# Reshaping a nanobody against a bacterial DUF3224 protein

The target is a bacterial DUF3224 domain-containing protein, and this sequence may be one domain of it. Its site spans several strands and adjoining loops.

Target sequence: MNPIAKGHFDIQLEPQTLSGVAESTGLGRLSLNKTYHGDLQATSQGEMLSFRSSTQGSAGYVAMEKVSGTLHGRSGTFVLQHSATMTRGAPAQSIDVVPDSGTDALSGISGSLIITIADGKHFYAFDYALPEARDGAHG

Starting nanobody sequence: EVQLVESGGGLVQTGDSLRLSCAASGSTSGILFEAWFRQAPGKQRELVARVFVMDIITYADFAKVRFTISRDTAKQTVYLQMSSLRPEDTAVYYCAVRYRGKLYWGQGTQVTVSS

Predicted starting complex, target first:
């Protein structure tokens, strides 16, 4: 069983200018800043691309964010990649650690994160794994 | 084109709750966010809350605890639930959408909180 880190986060999203080739597409580009609370005590910065279709409740986004802080007392950084859709109200999401993005005490981290939104608040559950520490030589 | 109509404002007492509604008409394609802003007497208009794709929500710092933004996609309606109201919350509250790089505004609804 992998450990699971739980908590909530605050997020700020700010509109950003699309690249020239994308200006007329109706895509959204957003910078993101998060503060994670709970078992993950961290901040993150990143980028999001989004689109909302003309069908109510249908949309999608992708994002990358670099997380810096402590996870169950271990300090370091790692990167999360997001791919999420809503299909006429039905959500689906995939939020995963980018392979080999961990640093310091989080080196080797892997895992998946789930976001739940309730009453205007963002909750997370992060199912992660770290490699076991290697001791010196054993007989 | 998107048109916005706010409702739900009024005169209330300190400590009361109030729910504002914003009905939107038109296509949602290309809308980046829906938002609530407010403008108190003698002050500049300020952001209260935004709702983005996938119901991702952001709040201004002053609103994080006492205000909740939500969206009913079936009705194309955005709500602002305000609780524990204080006289400092007295303002005209505006619904807005960001569409094709521009903000579009409703007419506003007055909220007055008496002591």
């Amino acid at each position: 069983m992998n450990p699971i880190a739980k908590g909530h986060f605050d997020i700020q999203l700010e509109p950003q200018t699309l690249s020239g080739v994308a200006e007329s597409t109706g895509l959204g580009r957003l910078s993101l800043n998060k503060t994670y609370h709970g078992d993950l005590q961290a901040t993150s910065q990143g980028e999001m691309l989004s689109f909302r279709s003309s069908t109510q409740g249908s949309a999608g986004y992708v994002a990358m964010e670099k997380v810096s802080g402590t996870l169950h007392g271990r300090s370091g950084t790692f990167v999360l990649q997001h791919s999420a859709t809503m299909t006429r109200g039905a959500p689906a999401q995939s939020i995963d650690v980018v392979p080999d993005s961990g640093t310091d005490a989080l080196s080797g981290i892997s895992g998946s994160l789930i976001i739940t939104i309730a009453d205007g608040k963002h909750f997370y559950a992060f199912d992660y794994a770290l490699p076991e520490a290697r001791d010196g030589a054993h007989g | 084109e998107v048109q916005l109509v706010e409702s739900g404002g009024g005169l209330v007492q300190t400590g009361d709750s109030l729910r504002l509604s914003c009905a939107a008409s038109g296509s949602t394609s290309g809308i980046l966010f829906e938002a609530w802003f407010r403008q108190a007497p003698g002050k500049q208009r300020e952001l209260v809350a935004r709702v983005f794709v996938m119901d991702i929500i952001t709040y201004a710092d002053f609103a994080k605890v006492r205000f909740t933004i939500s969206r009913d996609t079936a009705k194309q309606t955005v709500y602002l639930q305000m609780s524990s109201l204080r006289p400092e919350d007295t303002a005209v509250y505006y619904c807005a959408v960001r569409y094709r790089g521009k903000l579009y505004w409703g007419q506003g609804t007055q909220v007055t909180v008496s002591s």

Numbering is sequential along each chain, with no antibody scheme. Every structure and binding effect here is a computed prediction, not a measurement. Each step alters the baseline, the best design so far.

## Step 1. What does tyrosine in place of Ile56 in CDR2 do?

Result: Predicted affinity rises. Isoleucine touches only the target's Ile11, whereas tyrosine also reaches Phe9, Leu13, Met48, Ile117 and His122, and both contacts and hydrogen-bonds to Tyr61. A large ring with a polar tip seems to suit this mostly hydrophobic patch. Tyr56 joins the baseline.

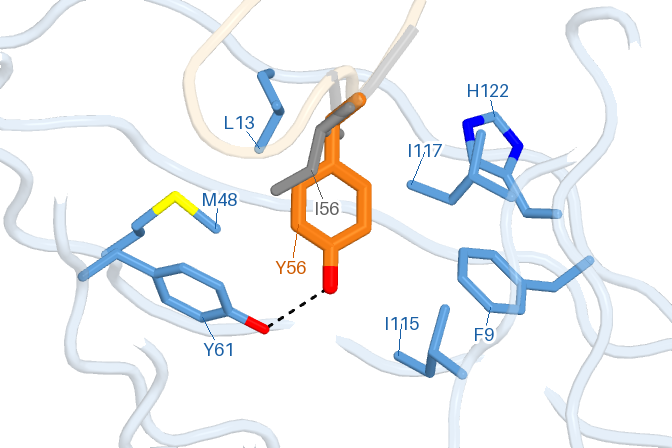
Tyrosine in place of Ile56 near the target's Phe9, Met48, Tyr61 and His122, with old side chains gray, new ones orange and target residues blue in the close-ups. Only one of the repeated predictions is pictured each time, with dashes for its possible hydrogen bonds; only those that persist from model to model count as bonds in the text.

## Step 2. What about proline in place of Gly30 in CDR1 and leucine in place of Tyr59 in CDR2?

Result: Predicted affinity holds steady, and neither change is kept. Proline, lacking an amide hydrogen, gives up glycine's backbone hydrogen bond with the target's Arg52 but meets Gly26 and Phe51. The binder's Ser29 picks up a bond to Arg52's backbone, perhaps compensating. Position 59 loses only a faint contact with the target's Gly120.

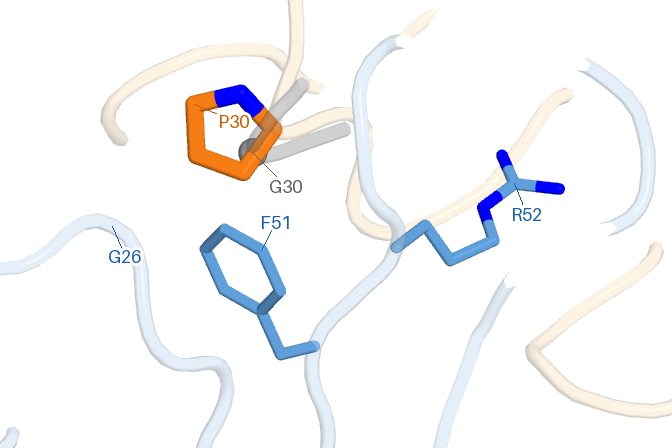
Proline in place of Gly30, with the target's Gly26, Phe51 and Arg52.

## Step 3. What follows from leucine in place of Thr28 in CDR1 and phenylalanine in place of Arg98 in CDR3?

Result: The predicted effect is neutral, so the baseline stands. Leucine cannot make threonine's hydrogen bond to the target's Ser53 backbone and only grazes Ser53 and Ser54. Phenylalanine rests against the target's Pro15 as arginine does, suggesting that this contact needs no charge.

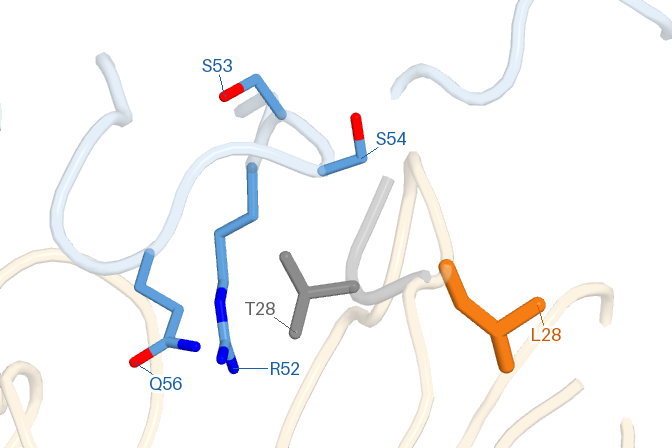
Leucine in place of Thr28, with the target's Arg52, Ser53 and Ser54.

## Step 4. How do glutamate in place of Phe33 in CDR1 and tryptophan in place of Val51 in CDR2 fare?

Result: The pair is predicted to destabilize the complex severely and is dropped. Both positions scarcely meet the target, before or after. Nearby, the binder's Thr28 and Gly30 lose hydrogen bonds to the target's Ser53 and Arg52, though Ile31 gains one to Arg52. The added charge or bulk may disturb how the loops sit.

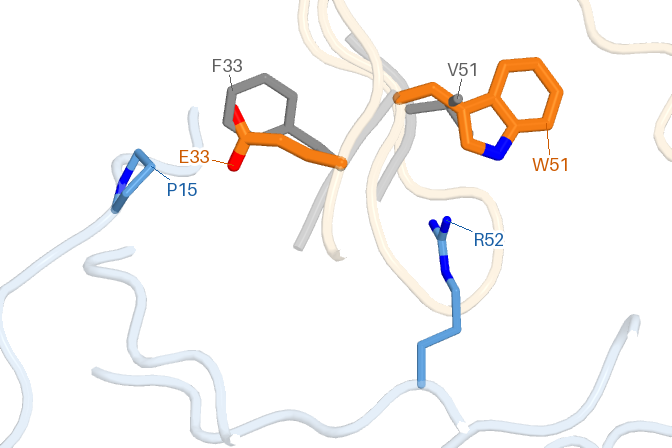
Glutamate in place of Phe33 and tryptophan in place of Val51, with the target's Pro15 and Arg52.

## Step 5. What happens in CDR2 with methionine in place of Phe52 and phenylalanine in place of Asp55?

Result: Predicted affinity falls sharply, and both are discarded. Methionine keeps the ring's contacts with the target's Leu13 and Leu30, while Phe55 settles against Met86 and Ile117. The binder's Thr28 loses its bond to the target's Ser53, but the contacts hardly explain so large a fall.

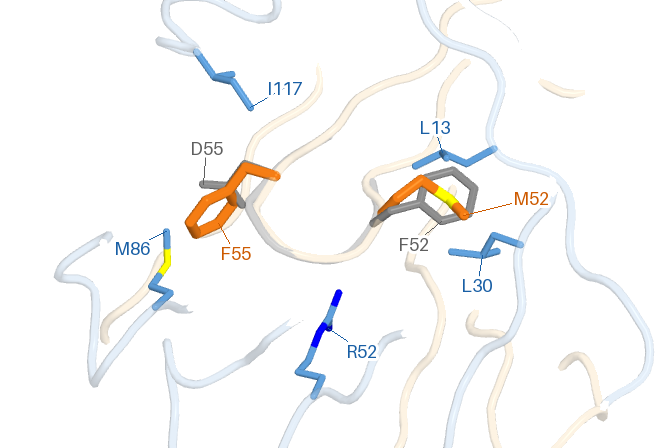
Methionine in place of Phe52 and phenylalanine in place of Asp55, with the target's Leu13, Leu30, Met86 and Ile117.

## Step 6. What comes of methionine in place of Phe33 and, in CDR2, valine in place of Met54?

Result: This design is predicted to bind much more weakly and is set aside. The shorter valine retains the target's Tyr61 and Met86 but loses Thr85. Position 33 loses its faint contacts with the target's Pro15 and Arg52. Reduced reach at 54 or lost loop support at 33 could be responsible.

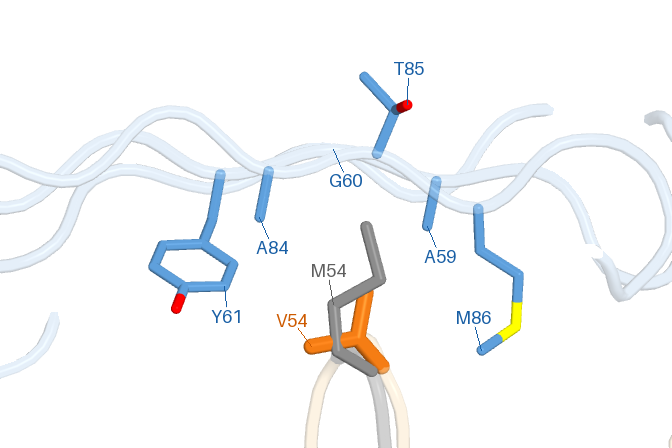
Valine in place of Met54, with the target's Tyr61, Thr85 and Met86.

## Step 7. What does glycine in place of Asp55 do alone?

Result: Predicted affinity is essentially unchanged, as is the baseline. Either residue only brushes the target's Ile117, so the aspartate side chain appears dispensable. The neighboring Tyr56 loses contact with the target's Ile11 at no evident cost.

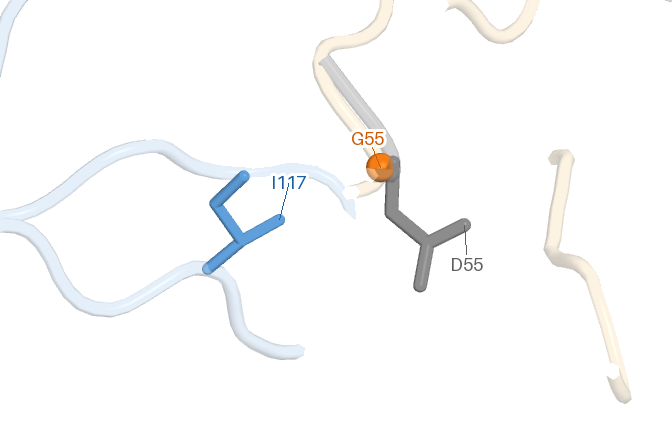
Glycine in place of Asp55, with the target's Ile117.

## Step 8. What about tyrosine in place of Ser29 in CDR1, together with glycine in place of Asp55?

Result: The pair is predicted to stabilize the complex, and both changes enter the baseline. Serine touches only the target's Ser54. Tyrosine lies against Phe51, Ser53 and Ser54, hydrogen-bonds to Thr25's backbone, and pairs its own backbone with Ser53's. Since Gly55 alone is neutral, the gain probably comes from the ring's longer reach and broader surface.

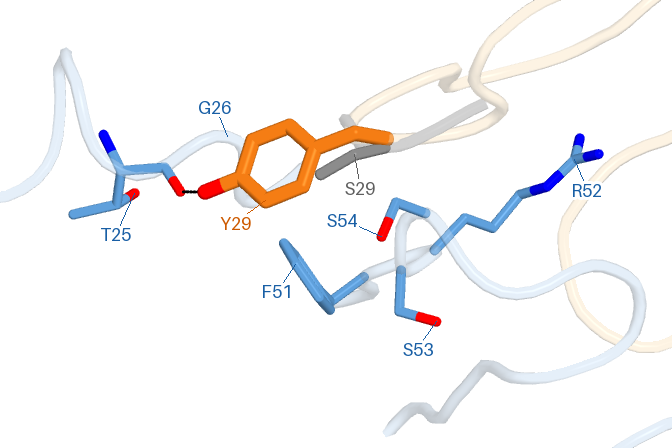
Tyrosine in place of Ser29, with the target's Thr25, Phe51, Ser53 and Ser54.

## Step 9. How do serine in place of Tyr29 and aspartate in place of Phe33 fare?

Result: The predicted effect is negative, and the baseline stays. Serine retains only the target's Ser54, surrendering tyrosine's hydrogen bonds and its contact with Phe51. Asp33 has no lasting target contact. Undoing the tyrosine could explain the decline, leaving the aspartate's share unclear.

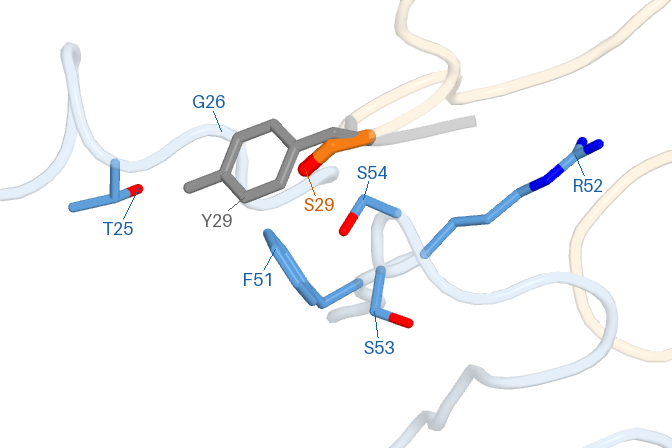
Serine in place of Tyr29, with the target's Thr25, Phe51, Ser53 and Ser54.

## Step 10. What does lysine in place of Tyr99 in CDR3 do?

Result: Predicted affinity stays level, and lysine is not adopted. Neither residue engages the target consistently. The binder's Arg100 gains a hydrogen bond to the target's Ser24 backbone without apparent benefit.

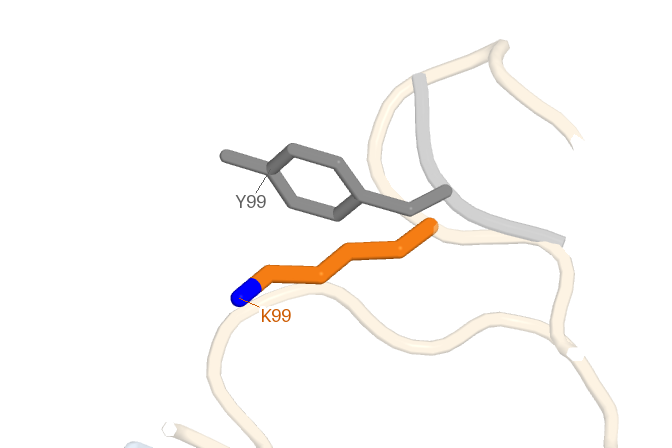
Lysine in place of Tyr99, with no target residue near enough to draw.

## Step 11. What follows from tyrosine in place of Leu32 in CDR1 and leucine in place of Phe52?

Result: Predicted affinity falls steeply, so neither is retained. Tyr32 keeps the target's Gly28 and Leu30 and bonds to Arg29's backbone, but loses Pro15. Leu52 keeps Leu13 but loses Leu30. The binder's Thr28 and Tyr29 also lose hydrogen bonds. The original side chains may fit this hydrophobic surface better, though their roles cannot be separated.

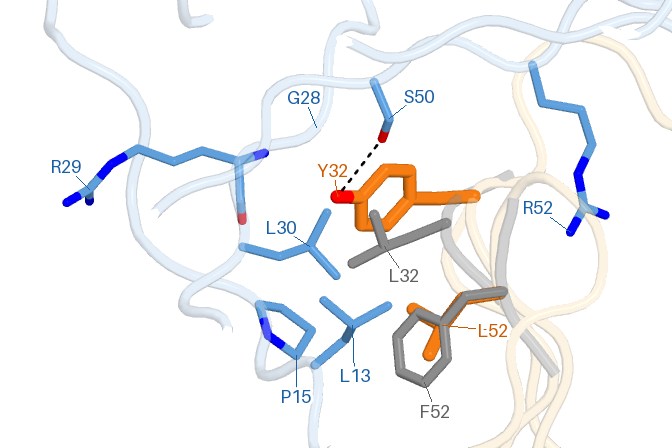
Tyrosine in place of Leu32 and leucine in place of Phe52, with the target's Leu13, Pro15, Arg29 and Leu30.

## Step 12. What happens with asparagine in place of both Tyr29 and, in CDR2, Val53?

Result: These changes are predicted to destabilize the complex greatly and are dropped. Asn29 touches only the target's Ser54. Asn53 hydrogen-bonds to the target's Ser50 and meets Arg52, but loses valine's contact with Tyr61. Small polar groups seem poor substitutes for the packing these positions supply.

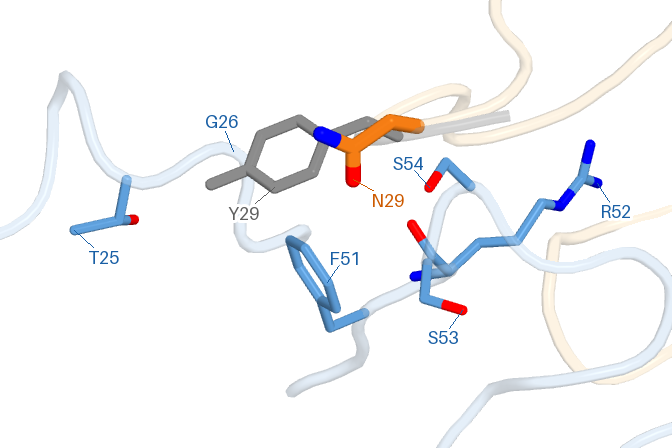
Asparagine in place of Tyr29, with the target's Thr25, Phe51, Ser53 and Ser54.

## Step 13. What about valine in place of Thr58 in CDR2?

Result: The predicted effect is negligible, and threonine stays. The similarly shaped valine keeps the contacts with the target's Ile11 and Gln12, so the hydroxyl seems unnecessary. The binder's Arg50 loses its hydrogen bond to the target's Leu13 backbone without a clear penalty.

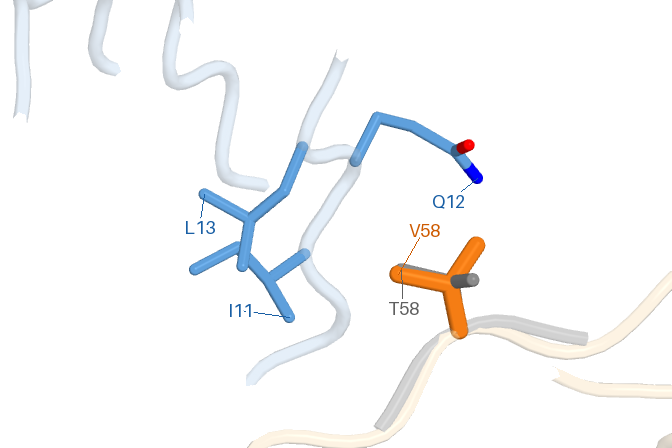
Valine in place of Thr58, with the target's Ile11, Gln12 and Leu13.

## Step 14. How do leucine in place of Thr28 and proline in place of Ile31 fare in CDR1?

Result: The design is predicted to bind more weakly and is not kept. Leu28 loses the bond to the target's Ser53 and finds no other partner. Pro31 still touches the target's Arg52 and adds a backbone hydrogen bond to it. However, the binder's Tyr29 loses its hydrogen bonds and its contact with the target's Phe51, suggesting a shifted loop.

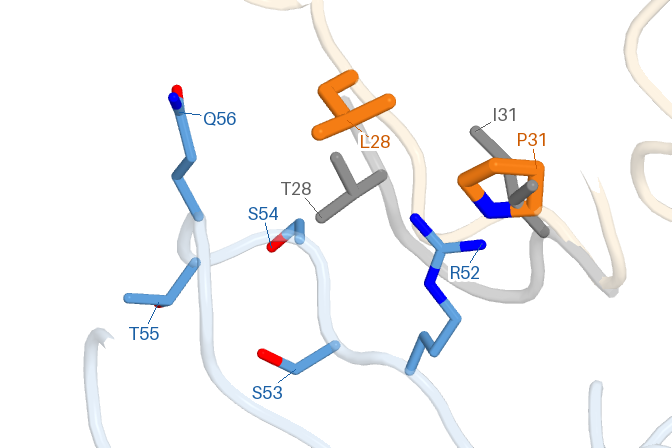
Leucine in place of Thr28 and proline in place of Ile31, with the target's Arg52, Ser53 and Ser54.

## Step 15. What does leucine in place of Ile31 do?

Result: Predicted affinity hardly moves, leaving the baseline intact. Both isomers lean against the target's Arg52, so the branching pattern appears unimportant.

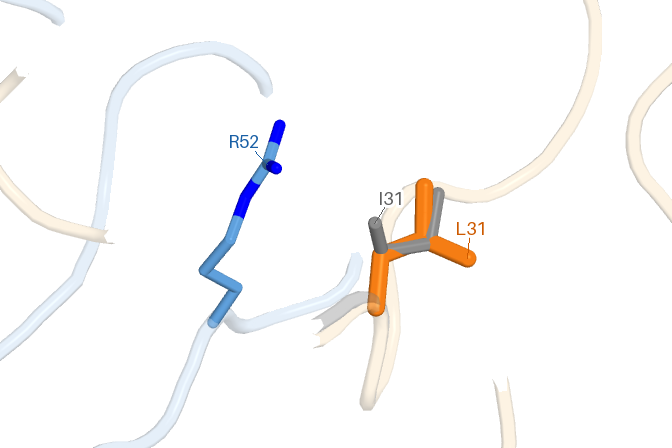
Leucine in place of Ile31, with the target's Arg52.

## Step 16. What comes of methionine in place of both Thr28 and, in CDR2, Ile57?

Result: The design is predicted to bind more tightly, and both changes are kept. Met28 trades the hydrogen bond to the target's Ser53 for packing against Arg52. Met57 preserves the backbone bond to the target's His122 and extends its packing from Gly120 to Lys121 and His122. These flexible chains seem to outweigh the loss of Tyr29's backbone bond to Ser53 and Ile31's contact with Arg52, though neither can be credited alone.

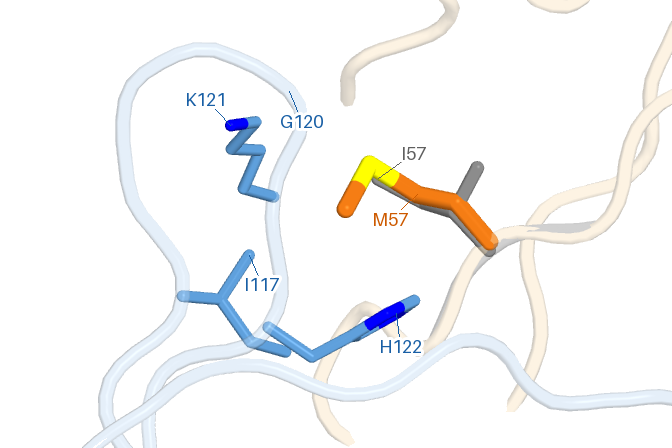
Methionine in place of Ile57, with the target's Gly120, Lys121 and His122.

## What does this target want from a binder?

The best design carries Met28, Tyr29, Gly55, Tyr56 and Met57. It is predicted to bind far more tightly than the start, with a confidently modelled interface.

Final sequence: EVQLVESGGGLVQTGDSLRLSCAASGSMYGILFEAWFRQAPGKQRELVARVFVMGYMTYADFAKVRFTISRDTAKQTVYLQMSSLRPEDTAVYYCAVRYRGKLYWGQGTQVTVSS

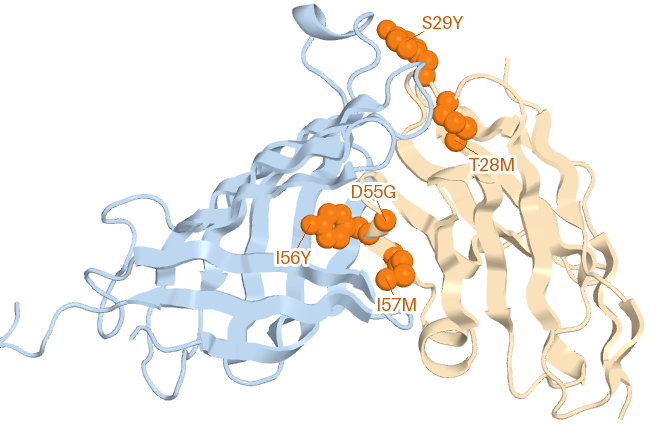
The final complex, with the target pale blue, the binder pale orange and side chains that differ from the start as orange spheres.

The predictions favor an interface carried by CDR1 and CDR2, with tyrosine at 56 against the target's Met48, Tyr61 and Ile117, and at 29 against Phe51, Ser53 and Ser54. They favor the methionine pair at 28 and 57 and keeping hydrophobic Leu32, Phe52, Val53 and Met54. The binder's Glu34 and Arg50 form salt bridges with the target's Arg52 and Glu14, but remain untested.

Conservative changes at 31 and 58, glycine at 55 and lysine at 99 appear tolerated. The predictions argue for avoiding small polar residues at 29, and for caution in replacing Phe33 or Phe52, since every design that does so fares worse, although always alongside another change.